Stepwise mutation of a nanobody against a Saprospira CoA-binding domain-containing protein

Target, the CoA-binding domain-containing protein from Saprospira (possibly a single domain of it): MSTLIIGASSKPDRYAYEAARRLLAIGETVYPLGYRAGKTAGELDILTSIPADLAVDSITLYLRPELQEEYFEQIVALAPKRIIFNPGTENPAFQQRLQAALPQAEIMAACTLVLINLDQY

Starting nanobody, numbered sequentially along the chain: QVQLQESGGGLVQAGGSLRLSCAASGSTSNIDAMGWYRQAPGKQREFVAISFNEVNTYAGSVKGRFTISRDNAKNTVYLQMNSLEPEDTAVYYCNVMKDFSFYWGQGTQVTVSA

Here is the predicted structure of the unmutated complex.
């Protein structure tokens, strides 16, 4: 399975960094998308734009609500099966607009690290 | 090492309220998040609510009925559960995240009768 991380970080003390590490450890293909180029999860390159023809099963967000709007069209174009809003990223209006555009998507508030810990990712 | 002590579970009639508490002790400096999960018989443990960096996040099924609050001075998290329904019947587990480690309480039973 494959996951796009929106809000990837090169800082090892950030939850997005640890999420990338743990997703790789469970065999997930990981596409870390961030504002700045760099490395996450050790040597994995952070993307600053979504590659053409990318297909992912899940999107997990590590962005403050005020930064999310710019990704609306890209998220809709990817049409993932699941979109996860991690703690601190909840945005009811944005989530409602996404659900309207993607009726089949599972849009949920959850902690990605806990889902991995429970074997529920 | 973090130890978690839960309280406040029990039997309540539908429409009623319960307040759960979970106190963390031991190595409690710099706890990142405190939260609640639940597990009904035959189901997987599911997210209920989490408090992370002063932001509260809720599962859709409980939003508007449940309120999480956190007292950082006491390293205690609370779950106020209002308008309880039989579908809320589960064992409720406290969860603490610290330094990317997870600590779980033993769980407290909440039973909502019709």
């Amino acid at each position: 399975m494959s996951t796009l991380i929106i809000g990837a970080s090169s800082k090892p003390d950030r939850y997005a960094y640890e999420a990338a590490r743990r997703l790789l450890a469970i065999g997930e293909t990981v596409y870390p998308l961030g504002y700045r180029a760099g490395k996450t999860a050790g040597e994995l390159d952070i993307l600053t734009s979504i590659p053409a023809d990318l297909a992912v099963d899940s999107i997990t967000l590590y962005l403050r609500p005020e930064l999310q709007e710019e990704y609306f069209e890209q998220i809709v174009a990817l049409a993932p099966k699941r979109i996860i809003f991690n703690p601190g990223t909840e945005n009811p209006a944005f989530q409602q607009r996404l659900q309207a555009a993607l009726p089949q998507a599972e849009i949920m508030a959850a902690c990605t690290l806990v889902l991995i810990n429970l074997d529920q990712y | 090492q973090v130890q978690l002590q839960e309280s406040g579970g029990g039997l309540v009639q539908a429409g009623g309220s319960l307040r759960l508490s979970c106190a963390a002790s031991g190595s409690t400096s710099n706890i990142d998040a405190m939260g609640w999960y639940r597990q009904a018989p035959g189901k997987q443990r599911e997210f209920v609510a989490i408090s992370f960096n002063e932001v509260n996040t809720y599962a859709g099924s409980v939003k508007g009925r449940f309120t999480i609050s956190r007292d950082n001075a006491k390293n205690t998290v609370y779950l106020q559960m209002n308008s309880l329904e039989p579908e809320d019947t589960a064992v409720y587990y406290c969860n603490v995240m610290k330094d990317f480690s997870f600590y779980w309480g033993q769980g407290t039973q909440v039973t909502v009768s019709a």

All structures and binding outcomes described here are computational predictions, not measurements.

Step 1. F52I probably leaves the nanobody binding the target about as tightly as the starting design. In CDR2, Ile52 lies against target Tyr15 and Pro87, as Phe52 does, which suggests that an aliphatic side chain can cover these rings in place of an aromatic one. Elsewhere, binder Thr57 reaches target Pro87 and binder Phe100 reaches target Leu113, while binder Asp32 loses its hydrogen bond to target Tyr15. The starting design remains the parent.

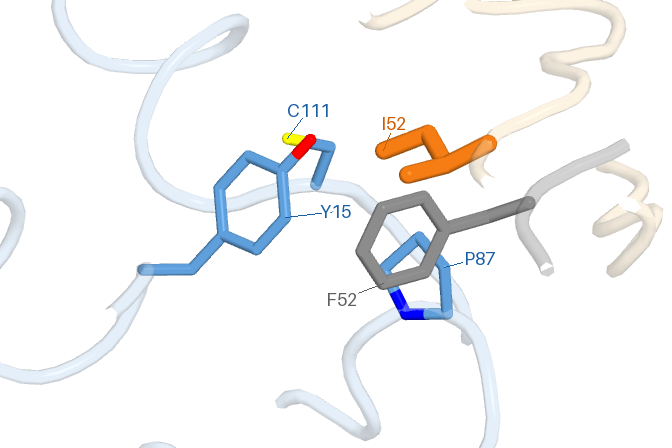
F52I beside target Tyr15, Pro87 and Cys111, with the old side chain in gray, the new one in orange and target residues in blue. These views use one predicted model apiece and draw its polar contacts as dashes; the text counts only contacts that most of the models share.

Step 2. F100L is a probable improvement in binding. In CDR3, Phe100 rests on target Asp13, Arg14, Tyr15 and Glu18, and its backbone hydrogen-bonds to target Arg22. Leu100 keeps all of this and adds a backbone hydrogen bond to Tyr15, while binder Phe52 gains contact with target Gly88. The smaller, more flexible leucine may let the loop settle better against this largely charged patch. F100L is carried forward.

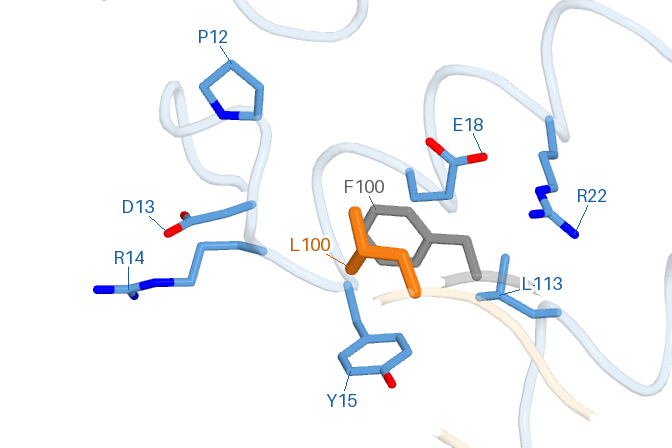
F100L with target Asp13, Arg14, Tyr15, Glu18 and Arg22.

Step 3. Under A33G, I50L and M97L together, the interface is predicted to become stronger. Position 33 in CDR1 has no lasting contact with the target as either residue, and position 50 in CDR2 sits on target Pro87 as both. In CDR3, Met97 touches target Tyr15 and Cys111, whereas Leu97 touches Pro87 and Cys111. Binder Phe47 leaves target Ala109, and the backbone of binder Leu100 loses its bond to target Arg22. A better nonpolar fit around Pro87 is plausible, but this step cannot assign the gain to any one mutation. All three enter the parent.

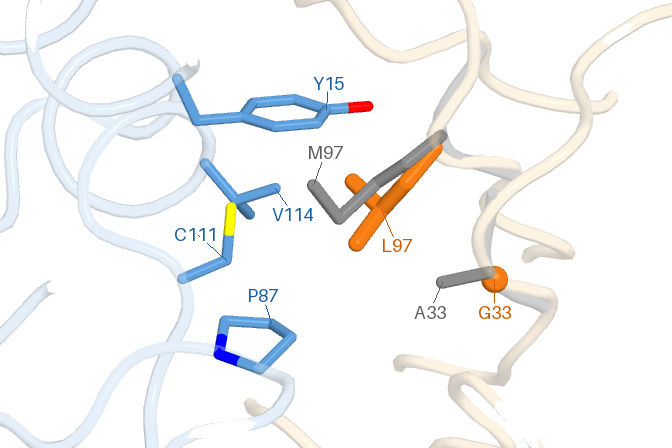
M97L and A33G with target Tyr15, Pro87, Cys111 and Val114.

Step 4. The combination of L97F, D99F and L100Q, all in CDR3, seems to hurt predicted binding. Phe97 keeps target Cys111 but trades Pro87 for Val114. Asp99 only grazes target Tyr15, whereas Phe99 spreads over Asp13, Arg14 and Tyr15. Gln100 gives up those same residues, stays on target Glu18, and hydrogen-bonds to the backbone of target Pro12 and, through its own backbone, to Arg22. The new contacts apparently do not make up for the loss of the leucines, although the mutations cannot be separated here. The parent is kept.

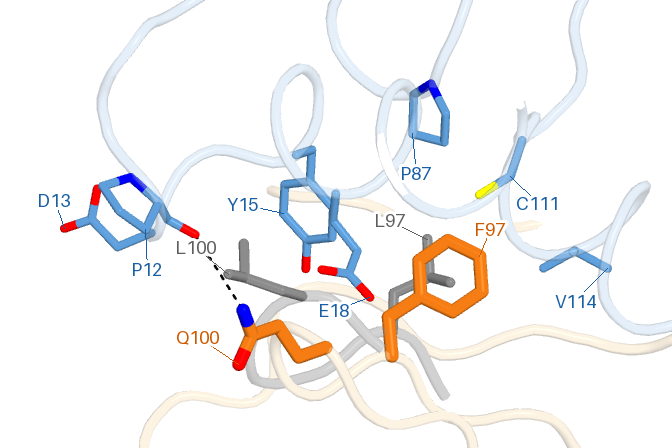
L100Q and L97F among target Pro12, Asp13, Tyr15, Glu18, Cys111 and Val114.

Step 5. The L50I variant is predicted to bind less strongly than the parent. Both isomers contact target Pro87, and the reversion even restores the contact of binder Phe47 with target Ala109 and the backbone bond of binder Leu100 to target Arg22. The contacts therefore do not explain the decline. Leucine, which branches farther from the backbone, may simply fit the proline better. Leu50 stays, and the comparison suggests that it contributes to the gain in step 3.

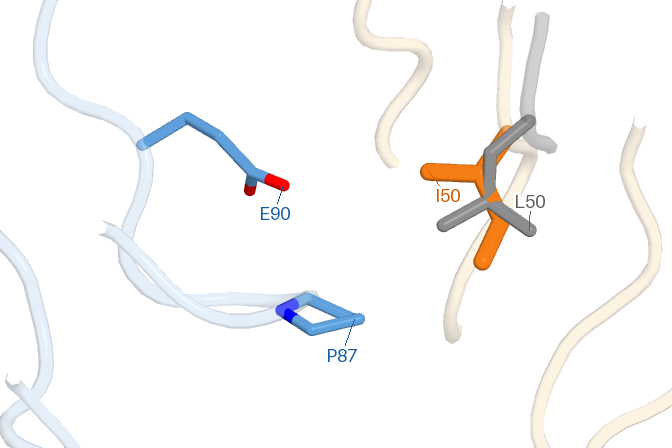
L50I near target Pro87 and Glu90.

Step 6. Together, D32N, K98L and S101P probably leave the nanobody binding much less tightly. The variant has no reliable modelled pose, so new contacts cannot be described. In the parent, Asp32 of CDR1 hydrogen-bonds to and lies against target Tyr15. In CDR3, Lys98 only brushes Tyr15, and Ser101 brushes Tyr15 and target Arg22. Asparagine is a weaker hydrogen-bond acceptor than aspartate, and proline restricts the loop backbone, so there is more than one possible cause. None of these mutations is kept.

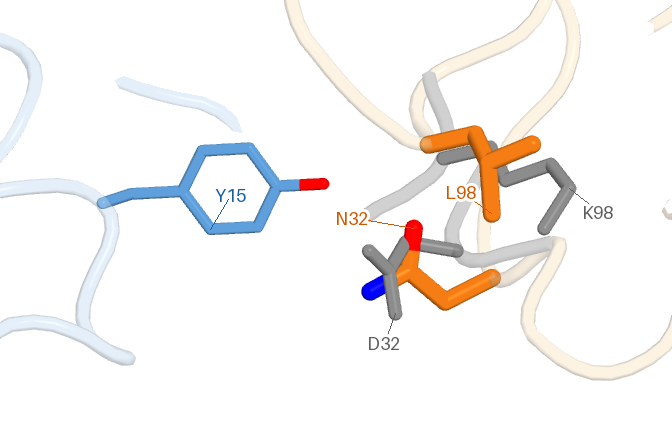
D32N and K98L near target Tyr15, with the variant superimposed on the parent's pose.

Step 7. L50F is a probable impairment of binding, and a large one. Phe50 contacts target Pro87, as Leu50 does, so the contacts alone give no reason. Aromatic rings often stack well on proline, but this site may lack room for one. Taken with step 5, the result suggests that shape matters here beyond hydrophobicity. The parent retains Leu50.

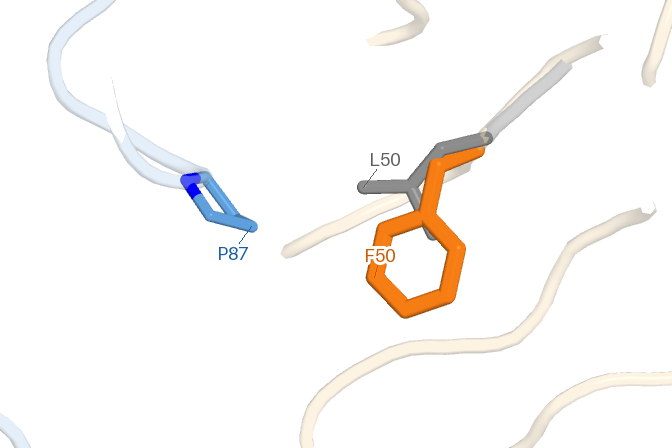
L50F next to target Pro87.

Step 8. Under S101W, the modelled interface becomes weaker. Ser101 lies at the edge of contact with target Tyr15 and Arg22. Trp101 presses against Arg22, ordinarily a favorable pairing of ring and cation, but neighboring binder Leu100 loses contact with target Glu18. The bulky indole may shift the loop and cost more than it adds. Ser101 is retained.

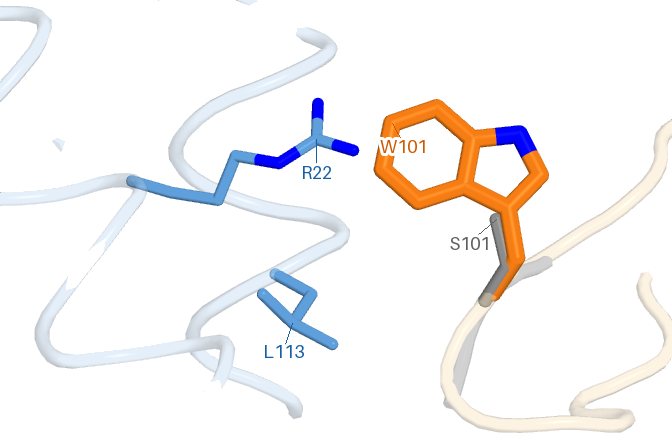
S101W with target Arg22 and Leu113.

Step 9. The CDR3 combination L100F, S101D and F102D seems to hurt predicted binding severely. The nanobody adopts a different pose. Position 100 leaves its patch from target Asp13 to Glu18 to lie on target Ser9, Tyr35 and Arg36, with backbone hydrogen bonds to Arg14 and Tyr35. Asp101 forms salt bridges with target Lys11 and Arg14. Position 102, which as phenylalanine covers target Leu113, Val114 and Asn117, now pairs with target Arg64. The adjacent acids may draw the loop toward another basic surface, where the salt bridges do not appear to compensate for the original fit. The parent is unchanged.

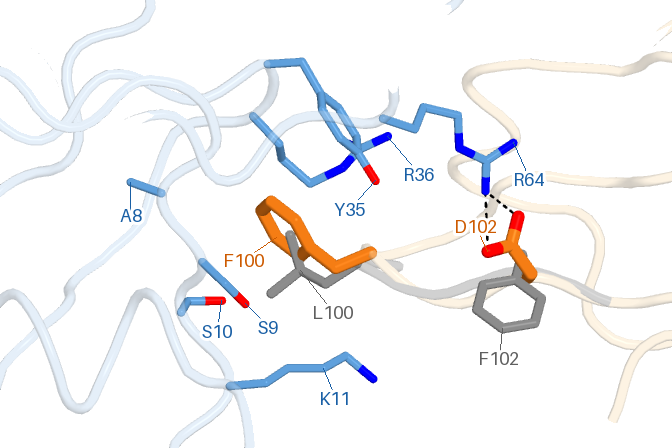
L100F and F102D near target Ser9, Lys11, Tyr35, Arg36 and Arg64, with the parent superimposed on the variant's pose.

Step 10. The T57N variant is predicted to bind about as strongly as the parent. In CDR2, Thr57 hydrogen-bonds to target Glu90. Asn57 keeps that bond and adds some packing against the same residue. Either small polar side chain appears to be an adequate donor for the carboxylate, and Thr57 stays.

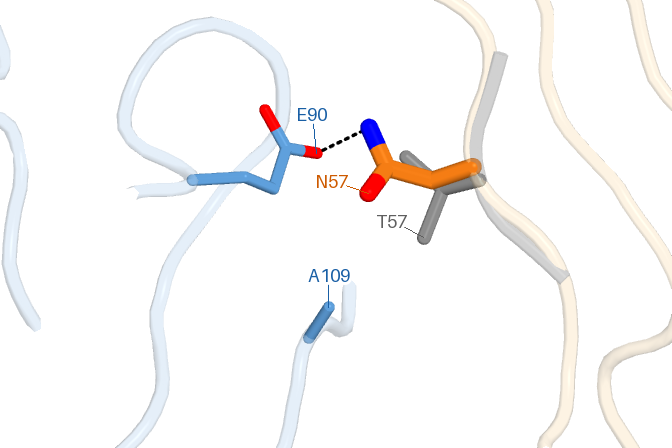
T57N beside target Glu90 and Ala109.

Step 11. F102E probably leaves the nanobody binding much more tightly. Phe102 lies on the target helix bearing Leu113, Val114 and Asn117. Glu102 gives up the leucine and valine, stays against Asn117, hydrogen-bonds to it, and forms a salt bridge with target Arg22. Binder Leu100 also regains its backbone bond to Arg22, although binder Leu97 loses target Pro87. A site that looks hydrophobic thus has polar partners within reach, and engaging them is the likely source of the gain. The shorter aspartate of step 9 comes with other mutations and another pose, so it is not a clean test of length. F102E is carried forward.

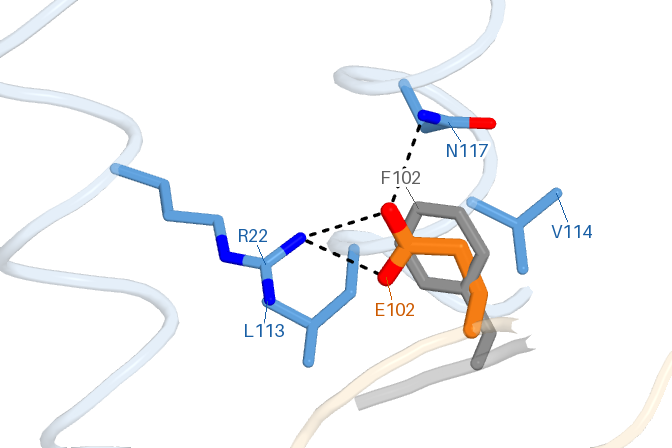
F102E with target Arg22, Leu113, Val114 and Asn117.

Step 12. T28V is probably neutral for binding. Neither threonine nor the similarly sized valine at this CDR1 position makes a persistent contact with the target, consistent with a site outside the interface. The parent keeps Thr28.

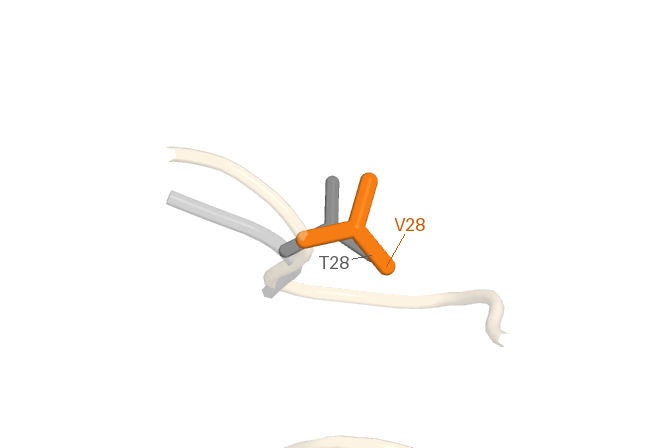
T28V, with no target residue near enough to be drawn.

Step 13. Under L97F alone, the interface is predicted to become much weaker. Leu97 touches target Cys111, and Phe97 extends to Tyr15 and Val114 as well, while binder Phe52 loses target Gly88. The ring may be too large for this space, touching more residues while disturbing the packing nearby. It may also contribute to the decline in step 4. Leu97 is retained.

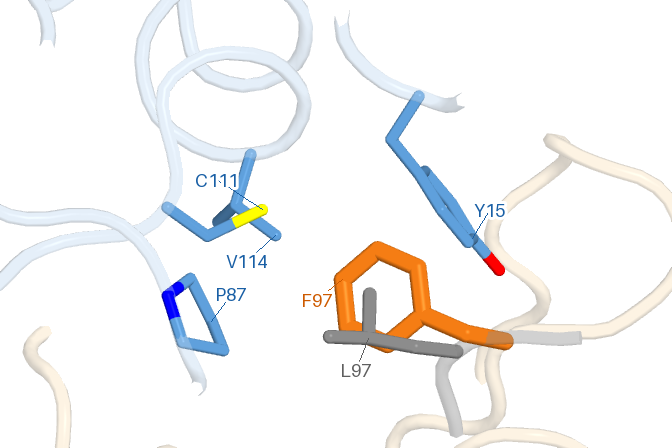
L97F among target Tyr15, Pro87, Cys111 and Val114.

Step 14. The combination of D32Y, L50A and T57V seems to hurt predicted binding greatly. Tyr32 still lies on target Tyr15 but lacks the aspartate's hydrogen bond to it, instead reaching target Pro87 and bonding to its backbone. Ala50 no longer holds contact with Pro87. Val57 touches target Glu90 but has no hydroxyl to donate to it. Binder Phe52 also loses target Gly88, and binder Leu100 loses target Arg14 while gaining a backbone bond to Tyr15. Each mutation removes an interaction, so any of them could be responsible. The parent is kept.

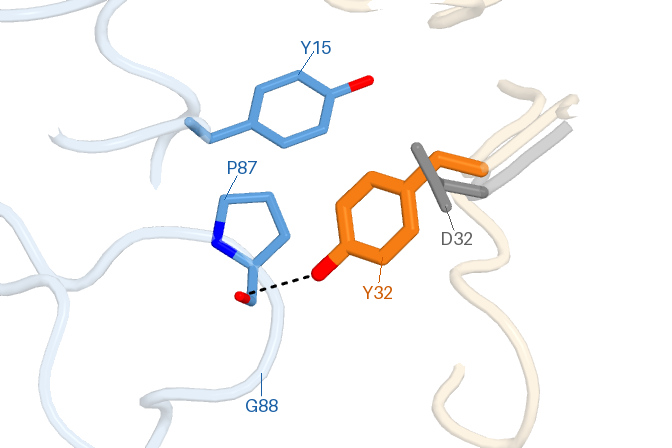
D32Y with target Tyr15, Pro87 and Gly88.

Step 15. The F52M variant is expected to bind less strongly than the parent. Phe52 covers target Pro87 and Gly88, whereas Met52 reaches only Pro87, and binder Thr57 gains some packing against target Glu90. Isoleucine is tolerated in step 1, on an earlier parent, so aromaticity may matter less than having a firmer shape than flexible methionine offers. Phe52 stays.

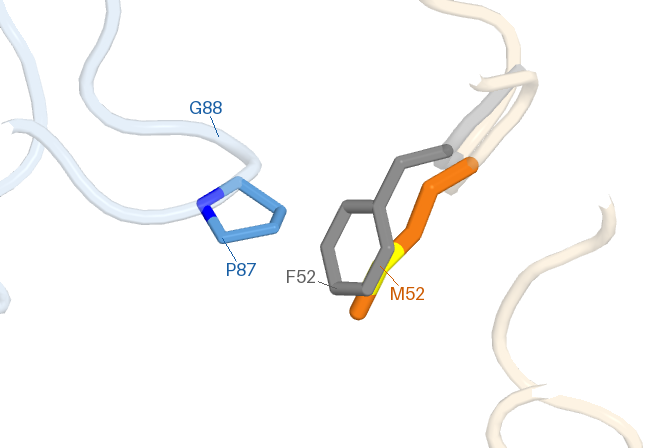
F52M beside target Pro87 and Gly88.

Step 16. Together, F52R, L100H and E102Q probably leave the nanobody binding far less tightly. No dependable pose emerges, so only the parent's contacts can guide interpretation. Arginine puts a charge where Phe52 covers target Pro87 and Gly88, histidine replaces the leucine on the patch around target Tyr15, and neutral glutamine cannot form the salt bridge to target Arg22. Their separate effects are unresolved, and none is kept.

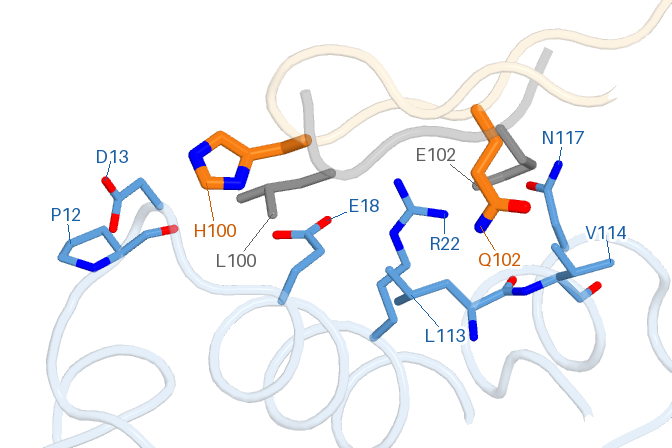
L100H and E102Q near target Asp13, Glu18, Arg22, Leu113 and Asn117.

Step 17. D32W is a probable impairment of binding, by a wide margin. The model cannot place this variant on the target with confidence. Tryptophan removes the carboxylate that hydrogen-bonds to target Tyr15 and adds considerable bulk. Because that bond also lapses in step 1 with no net penalty, crowding or altered CDR1 shape may be part of the cause. Asp32 is retained.

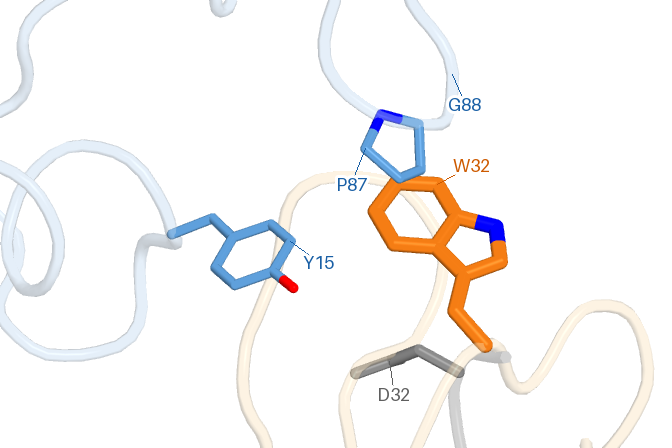
D32W near target Tyr15, Pro87 and Gly88.

Step 18. Under D32F, L100I and E102Q, the interface is predicted to become far weaker. Again the pose is too uncertain for contacts to be assigned. Phe32 cannot make the aspartate's bond to target Tyr15, Ile100 changes the branching of the side chain that lies on the patch around it, and Gln102 lacks the charge that pairs with target Arg22. The decline cannot be traced to one mutation, and the parent is unchanged.

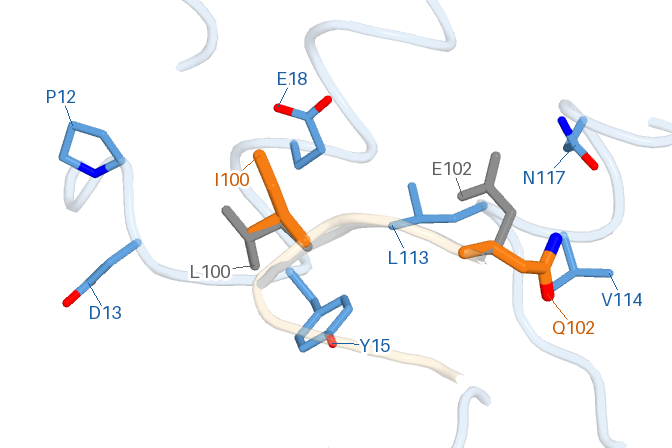
L100I and E102Q near target Asp13, Tyr15, Glu18 and Asn117, with the variant superimposed on the parent's pose.

The best design overall is the product of step 11, carrying A33G, I50L, M97L, F100L and F102E. It is predicted to bind far more strongly than the starting nanobody, with a confidently modelled interface.

Final sequence: QVQLQESGGGLVQAGGSLRLSCAASGSTSNIDGMGWYRQAPGKQREFVALSFNEVNTYAGSVKGRFTISRDNAKNTVYLQMNSLEPEDTAVYYCNVLKDLSEYWGQGTQVTVSA

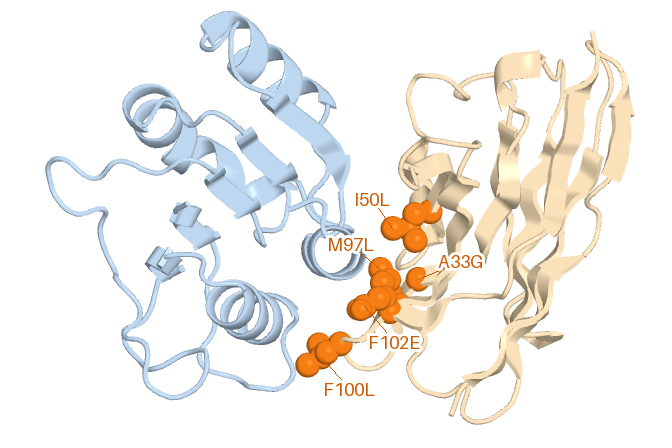
The whole final complex, with the target in pale blue, the nanobody in pale orange and side chains that differ from the start as orange spheres.

Against this target, the predictions favor moderately sized nonpolar side chains combined with well-placed acids. In CDR3, they favor leucine at 97 on target Cys111, leucine at 100 on target Asp13, Arg14, Tyr15 and Glu18, and especially glutamate at 102, pairing with target Arg22 and Asn117. Target Pro87 is best met by leucine at binder position 50 and phenylalanine at 52, where isoleucine is comparable in the starting design. Aspartate is favored at binder position 32, facing target Tyr15, and threonine or asparagine at 57, facing target Glu90. Binder framework residues Tyr37, Gln44, Arg45 and Trp104 complete the interface along target Val114, Asn117, Leu118 and Gln120, although no substitutions are tested there.

The predictions disfavor larger aromatic residues at binder positions 32, 50, 97 and 101, isoleucine at 50 and methionine at 52. Variants that neutralize Glu102 or introduce adjacent aspartates at 101 and 102 also fare poorly, though each carries other mutations. Additional contacts alone are a poor guide: the modelled gains appear to come from matching side-chain shape and charge to each site.